Mutations in a minibinder against a bacterial DNA repair methyltransferase

An arginine, long and positively charged, stood among the tyrosines of a helix in the target, the bacterial methylated-DNA--[protein]-cysteine S-methyltransferase. A minibinder of 71 residues was mutated against this protein in steps, each made on the best design so far, called the template. All structures and binding effects described here were computed, and however plausible, none was measured.

Target sequence: MKTDTQALTFQQKIYWLVKQIPVGRVATYGQIAALCGWPRHARYVGYALYQVAPNSDIPWHRVVNAQGKISYAPQRQGTDELQRWRLEAEGIIFEAGDRINLRRYQWQPSVIVDELLIATETSAVG

Starting binder: ESEAERERGRRLFLEALERASPYMSERRREEDLEMFKGASAEDYREASRMISEVYRPGASFSFFDDEDDEQ

The two are predicted to dock like this:
């Protein structure tokens, strides 16, 4: 009778975490991977978000690379321009070299998010 | 899901890792084996697809390697 996040696939955990990123903030692919409990697996965060439809309610546009730059996906022409537009509409200002200042804009997850992940792991042991 | 379904998924995952090996360091291969140890059948099938897309000629996911593996 598992109804919590422990029953989620790896991909579903990524989508759940990305939905927690506030408007006007960004996260890195490595940050999301670490929050899922799988550091050094940022590449799979990128793949999972690449599968999201551009018009989805999952805010894939709020995830950027460790340099604060948009990652380009050739198979989805125009999504890099859409991502920039959405971030700018949320108040994010790109610096020279199309870089986002992560000190200013990087999401700082709350203790509640960390506690949810811990409680899910504890519940799954039962 | 059944044990048989999980074993079939695991075989697909291992086959994907084998095909990826020219493009994947031994350290990363070991990390993926550990990450998906005991995974569900659906997780294994999804991992197989992810590995196949990330580790192919001309893949556009190289930025994630830099972030994930600074050395």
């Amino acid at each position: 009778m598992k109804t919590d996040t422990q029953a989620l696939t790896f991909q579903q955990k990524i989508y759940w975490l990305v939905k927690q990123i506030p408007v006007g903030r960004v996260a890195t692919y490595g940050q999301i991977a670490a929050l899922c409990g799988w550091p050094r697996h940022a590449r799979y965060v990128g793949y999972a978000l690449y599968q999201v439809a551009p018009n989805s309610d999952i805010p894939w546009h709020r995830v950027v690379n460790a340099q604060g730059k948009i990652s380009y996906a050739p198979q989805r022409q125009g999504t890099d321009e859409l991502q920039r537009w959405r971030l700018e509409a949320e108040g994010i200002i790109f610096e020279a070299g199309d870089r986002i200042n992560l000190r200013r804009y990087q999401w700082q997850p709350s203790v509640i998010v960390d506690e949810l992940l811990i409680a899910t792991e504890t519940s799954a042991v039962g | 899901e059944s044990e048989a379904e999980r074993e079939r998924g695991r075989r697909l995952f291992l086959e994907a890792l084998e095909r990826a090996s020219p493009y994947m360091s031994e350290r990363r291969r070991e990390e993926d084996l550990e990450m998906f140890k005991g995974a569900s059948a659906e997780d294994y099938r999804e991992a197989s697809r992810m590995i196949s897309e990330v580790y192919r000629p001309g893949a556009s996911f190289s930025f994630f390697d830099d972030e994930d593996d600074e050395q």

The first step introduced E31D and D32Y into helix 2 of the starting binder, which had no reliable pose from which to read contacts. With both applied, binding was predicted to be enhanced, and the variant became the template. D31 lay against target W38 and H41, Y32 lay against target H41 and Y44, and each formed a hydrogen bond to H41. Together they probably anchored the helix on this aromatic patch.

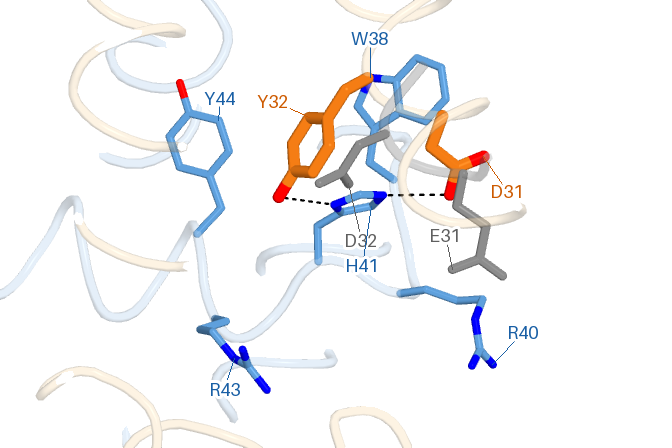
E31D and D32Y near target W38, R40, H41, R43 and Y44, with old side chains gray, new ones orange and target residues blue. Dashes in these pictures mark polar contacts in a single prediction; a bond that most other predictions lack is treated as absent in the text.

F36E replaced a helix 2 ring that rested on target Y44, while D69Q changed a loop residue with no lasting contact. In this variant, the modelled association was far weaker than in the template. No dependable pose emerged. Exchanging a nonpolar contact for a charge was the likelier cause, although the mutations were not separated.

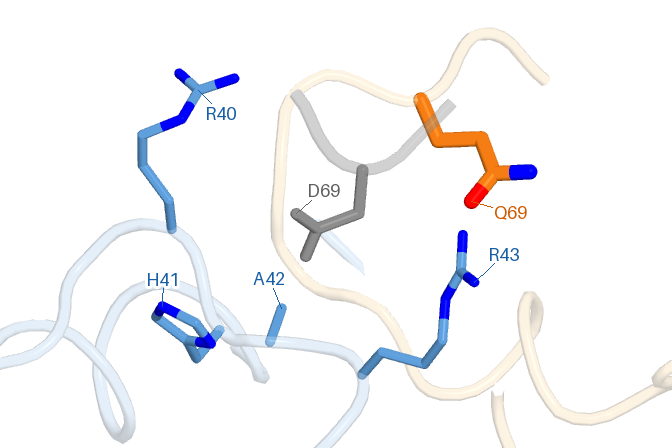
D69Q, superposed on the earlier pose, near target R40, H41, A42 and R43.

D65E and E67D exchanged acids in the binder's C-terminal loop, where D65 formed a salt bridge with target R43 and E67 grazed target Q67. The variant showed improved predicted binding and became the template. E65 only brushed target A42 and R43, and D67 had no regular partner, so the contacts did not explain the gain.

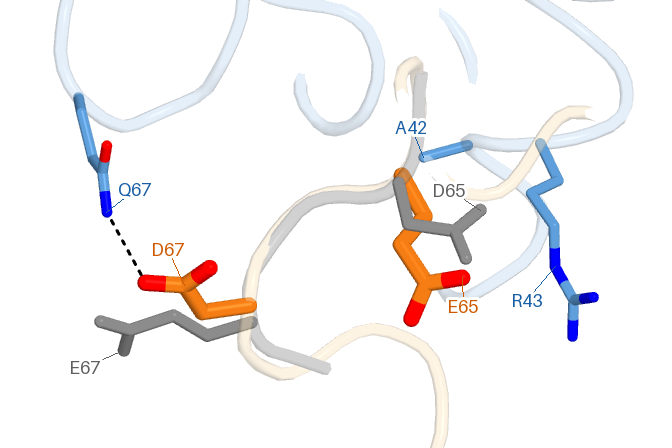
D65E and E67D with target A42, R43 and Q67.

F64L removed a loop ring that touched target Y29, G46, Y50 and R76. With it applied, computed binding was enhanced, and the mutation was kept. The binder shifted, placing L64 against target Y29 and R43. Binder F61 reached target G46 and binder D67 reached target N65 and A66, while binder F63 lost contacts. The smaller side chain may have let the loop settle more favorably.

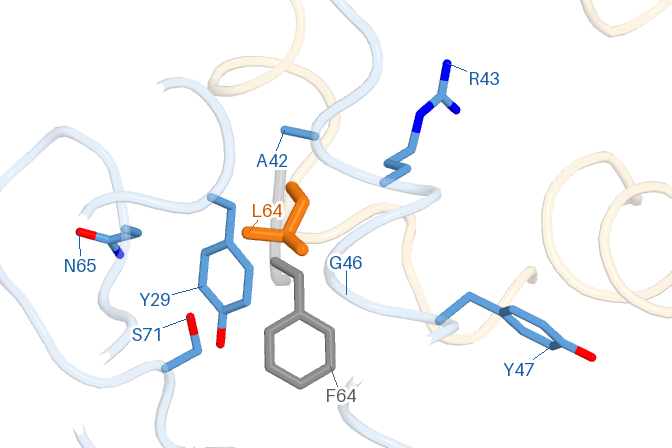
F64L among target Y29, R43, G46 and Y47.

M50F altered a helix 3 methionine that lay against target Y44 and Y47. In this variant, the predicted interaction was far weaker than in the template. The binder could not be placed reliably, perhaps because a rigid ring did not fit this arrangement as the flexible methionine had.

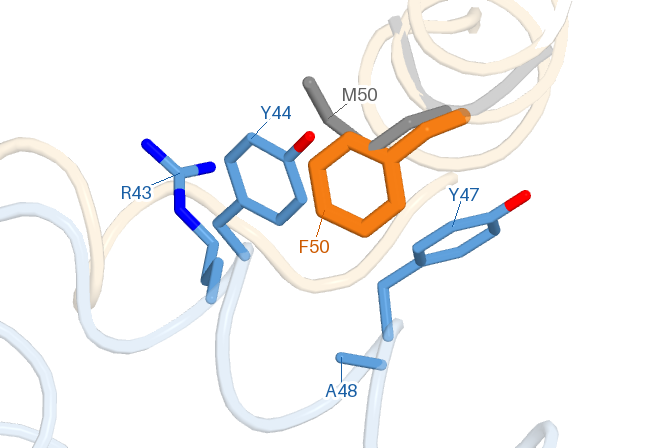
M50F, superposed on the earlier pose, beside target R43, Y44 and Y47.

E70F changed a tail residue that had no persistent contact. The variant showed reduced binding in the model. F70 found no partner either, but the pose moved, and binder F61 and E65 lost their packing against target R43. Any effect of the lost charge was presumably indirect.

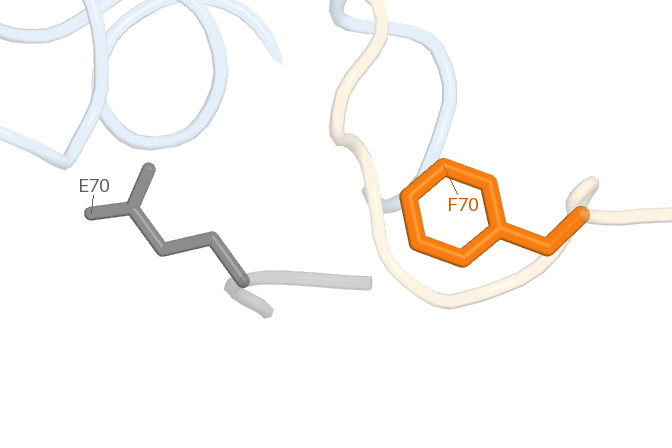
E70F, with the old binder superposed on the new pose and no target residue close enough to draw.

M50D and E70H replaced the methionine on target Y44 and Y47 and the unengaged tail glutamate. With both applied, predicted binding was greatly reduced. No credible pose remained, possibly because aspartate was short and costly to strip of water between the rings.

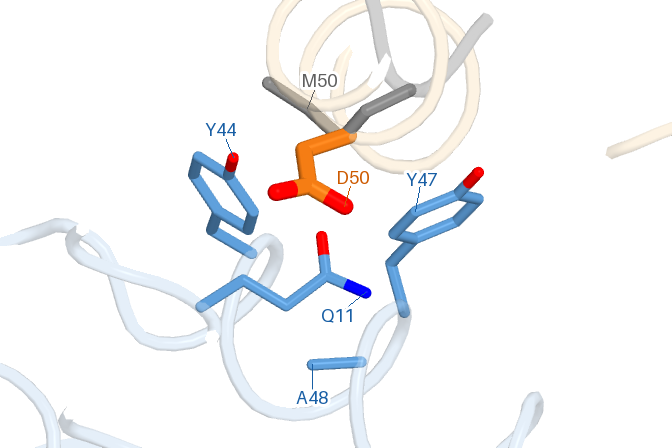
M50D, superposed on the earlier pose, near target Q11, Y44 and Y47.

V54S put a hydroxyl in helix 3 where valine had touched target R43 and Y47. In this variant, the computed association was weaker than in the template. S54 still met R43 and hydrogen-bonded to it through the backbone, but no longer reached Y47, and binder Y32 lost contacts too. The new bond apparently did not repay the lost packing.

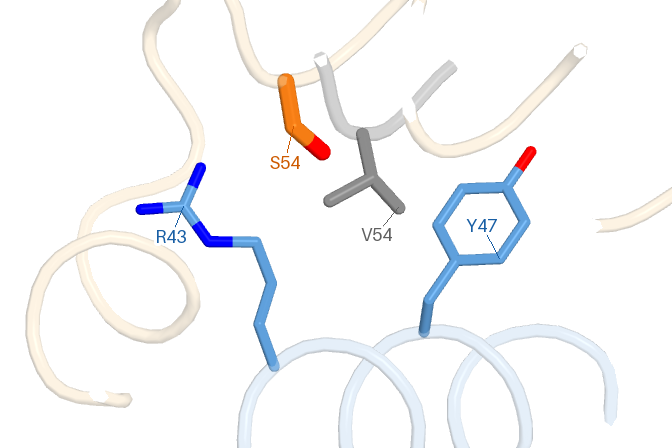
V54S beside target R43 and Y47.

D31P replaced the aspartate that touched target W38 and hydrogen-bonded to target H41. The variant showed sharply reduced predicted binding. It had no well-defined pose; proline lacked the polar group and may also have distorted helix 2.

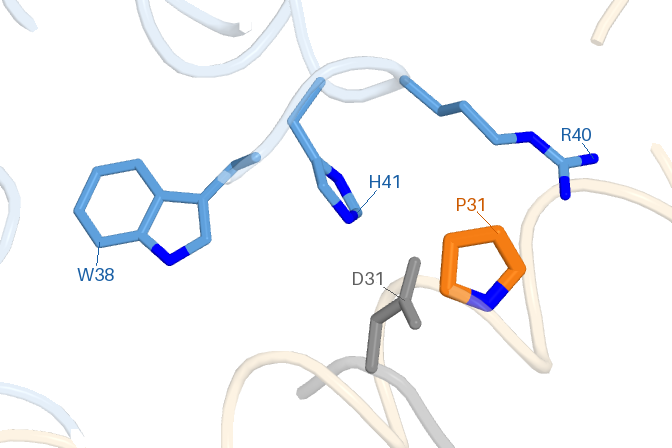
D31P with target W38, R40 and H41.

D31E lengthened that same aspartate, and E53I replaced a helix 3 glutamate lying on target Y47. With the pair applied, binding was expected to be much reduced. The binder's position became uncertain. Glutamate may have been too long at position 31, though E53I could also have been responsible.

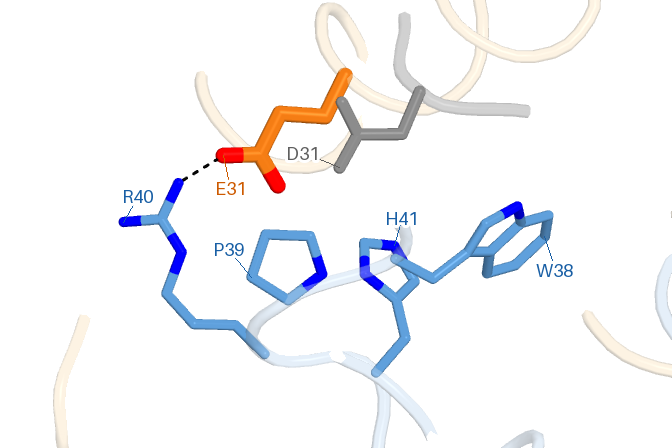
D31E with target W38, P39, R40 and H41.

E65H removed a loop acid that rested against target R43. In this variant, the modelled interaction was far weaker than in the template. No trustworthy pose was found, suggesting that negative charge near the arginine helped to hold the loop.

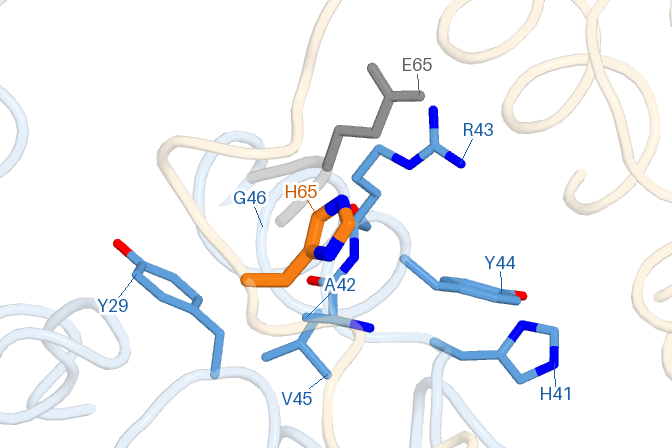
E65H, superposed on the earlier pose, near target Y29, A42 and R43.

Y32N removed the ring contacting target H41 and Y44, while E53R reversed the charge beside target Y47. The variant showed greatly reduced computed binding. It lacked a reliable pose, which could have reflected lost aromatic packing, repulsion by a basic surface, or both.

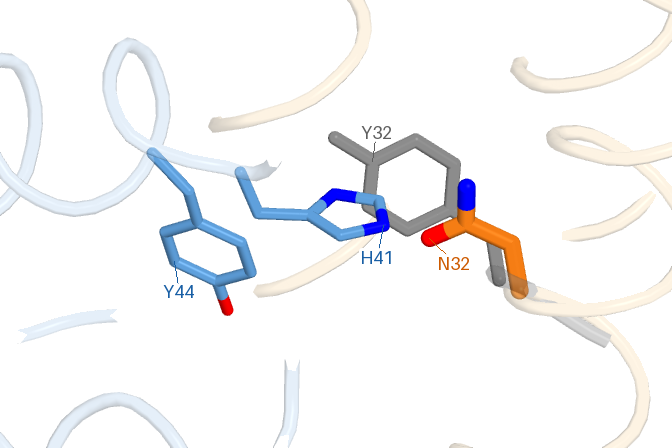
Y32N, superposed on the earlier pose, beside target H41 and Y44.

D31S shortened and neutralized the aspartate on target W38 and H41. With it applied, predicted binding was strongly reduced. S31 still hydrogen-bonded to H41 but lost the packing, and in the shifted pose binder R28 and Y32 lost their bonds to that histidine. A hydrogen bond alone seemed a poor substitute for aspartate's shape and charge.

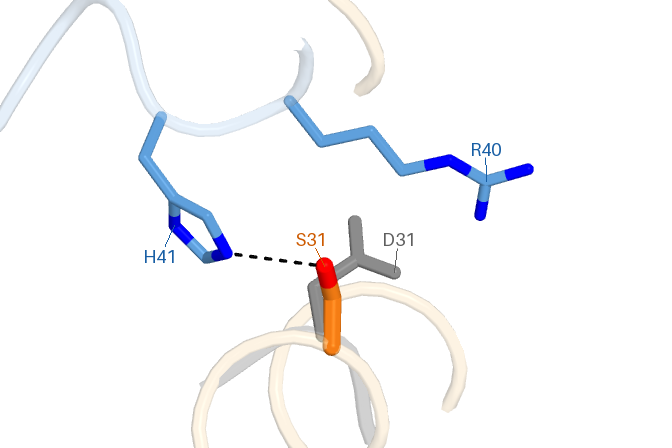
D31S near target R40 and H41, with the old binder superposed on the new pose.

M50F and V54S together changed two helix 3 residues that covered target R43, Y44 and Y47. In this variant, the expected association was far weaker than in the template. The pose was unresolved, and the smaller serine apparently did not compensate for the ring.

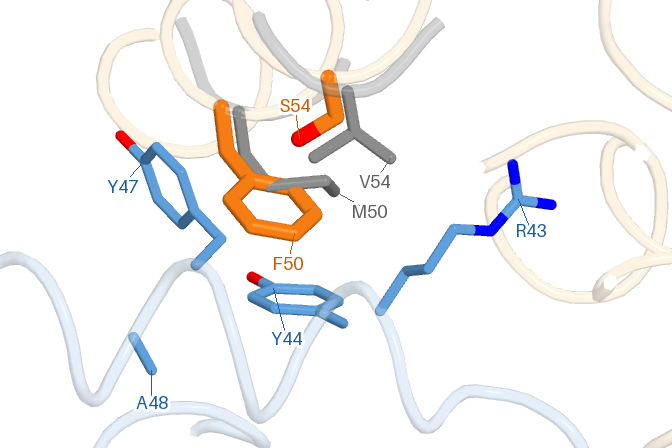
M50F and V54S, superposed on the earlier pose, with target R43, Y44 and Y47.

R28S removed a helix 2 arginine that hydrogen-bonded to target H41 and the R40 backbone but lay near the like charge of target R43. Alongside it, Y32D replaced the ring on target H41 and Y44. The variant showed much reduced predicted binding. The S28 backbone bonded to target R43, while D32 formed a salt bridge with that arginine and hydrogen bonds to target H41 and Y44. However, binder D31 and E34 moved off target W38, so the new polar contacts probably came at the expense of the helix's earlier fit.

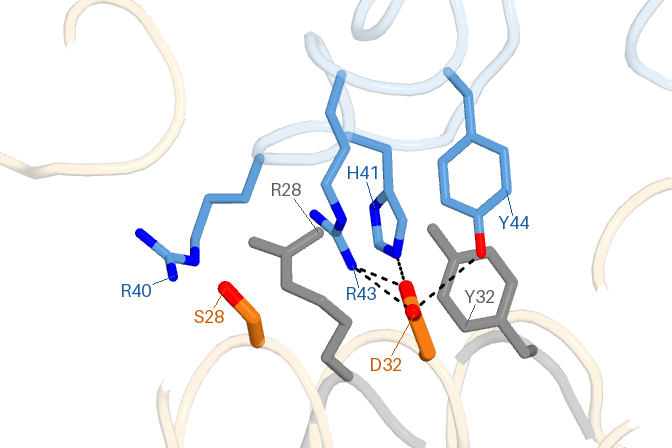
R28S and Y32D among target R40, H41, R43 and Y44.

E46Q neutralized a helix 3 glutamate hydrogen-bonded to target Y47, and L64F restored the ring where leucine met target Y29 and R43. With both applied, modelled binding was greatly reduced. Q46 only skimmed target Q11. F64 regained its former partners, but binder F61 left target G46 and helix 2 lost contacts. The missing hydrogen bond and the return to the older loop arrangement may both have contributed.

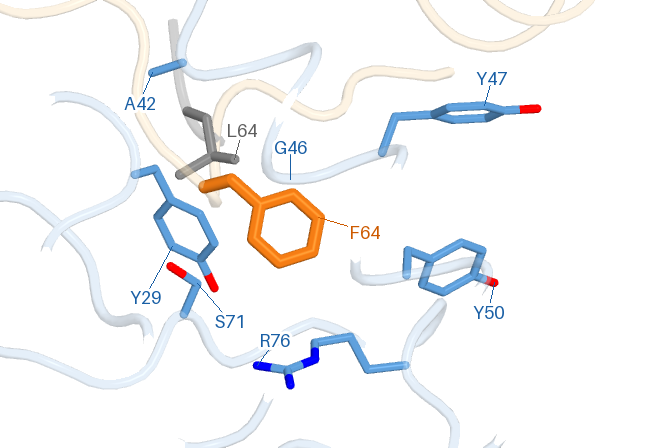
L64F among target Y29, G46, Y50 and R76.

E46N, M50F, L64W and E65D came together. In the template, E46 bonded to target Y47, M50 lay on target Y44 and Y47, L64 met target Y29 and R43, and E65 also touched that arginine. In this variant, the predicted interaction was stronger than in the template, and all four mutations were kept. The binder shifted: N46 hydrogen-bonded to target Q11, F50 nestled against target R43, Y44 and Y47, W64 lay on target R43, and D65 bonded to target N65. Binder F36 and E42 reached target F10 and T9, respectively, while binder D31 left target W38. The new pose may have made room for the phenylalanine that had fared poorly alone, but no single mutation could be credited.

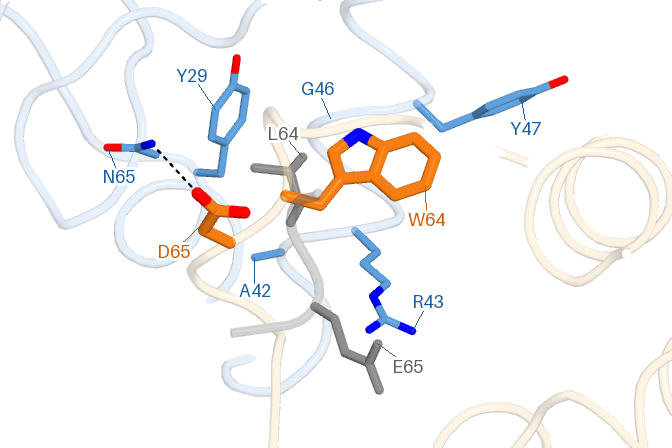
L64W and E65D near target Y29, R43, Y47 and N65.

This design was the best overall, with a confidently modelled interface and far better predicted binding than the start. It carried E31D, D32Y, E46N, M50F, F64W and E67D, position 65 having returned to aspartate.

Final binder: ESEAERERGRRLFLEALERASPYMSERRREDYLEMFKGASAEDYRNASRFISEVYRPGASFSFWDDDDDEQ

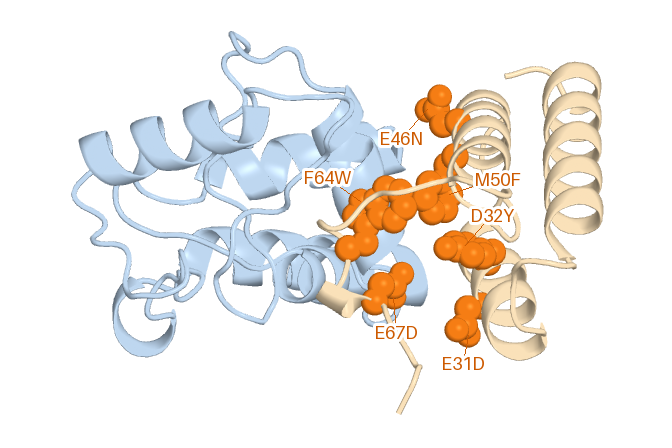
The final complex, with the target pale blue, the binder pale orange and side chains that differ from the start as orange spheres.

The predictions favored a binder that covered the target's aromatic rings and offered acids to its arginines. In helix 2, this meant aspartate at 31, ultimately paired with target R40, tyrosine at 32 against target H41, and nonpolar M35 and F36 over target F10 and Y44. In helix 3, it meant hydrophobic residues at 50 and 54 and glutamate at 53 beside target Y47; phenylalanine at 50 was favored only in company with binder N46, W64 and D65. In the loop, the preferred designs had F61 and F63, leucine or tryptophan at 64, and an acid at 65, with binder D68 finally forming a salt bridge to target R43.

The predictions disfavored proline or serine at binder position 31, serine at 54, and loss of the acids at 65 or 70, as well as combinations that put polar side chains in place of the large ones at 32, 36 or 50. Added hydrogen bonds and salt bridges were not enough in themselves to improve predicted binding when established packing was lost.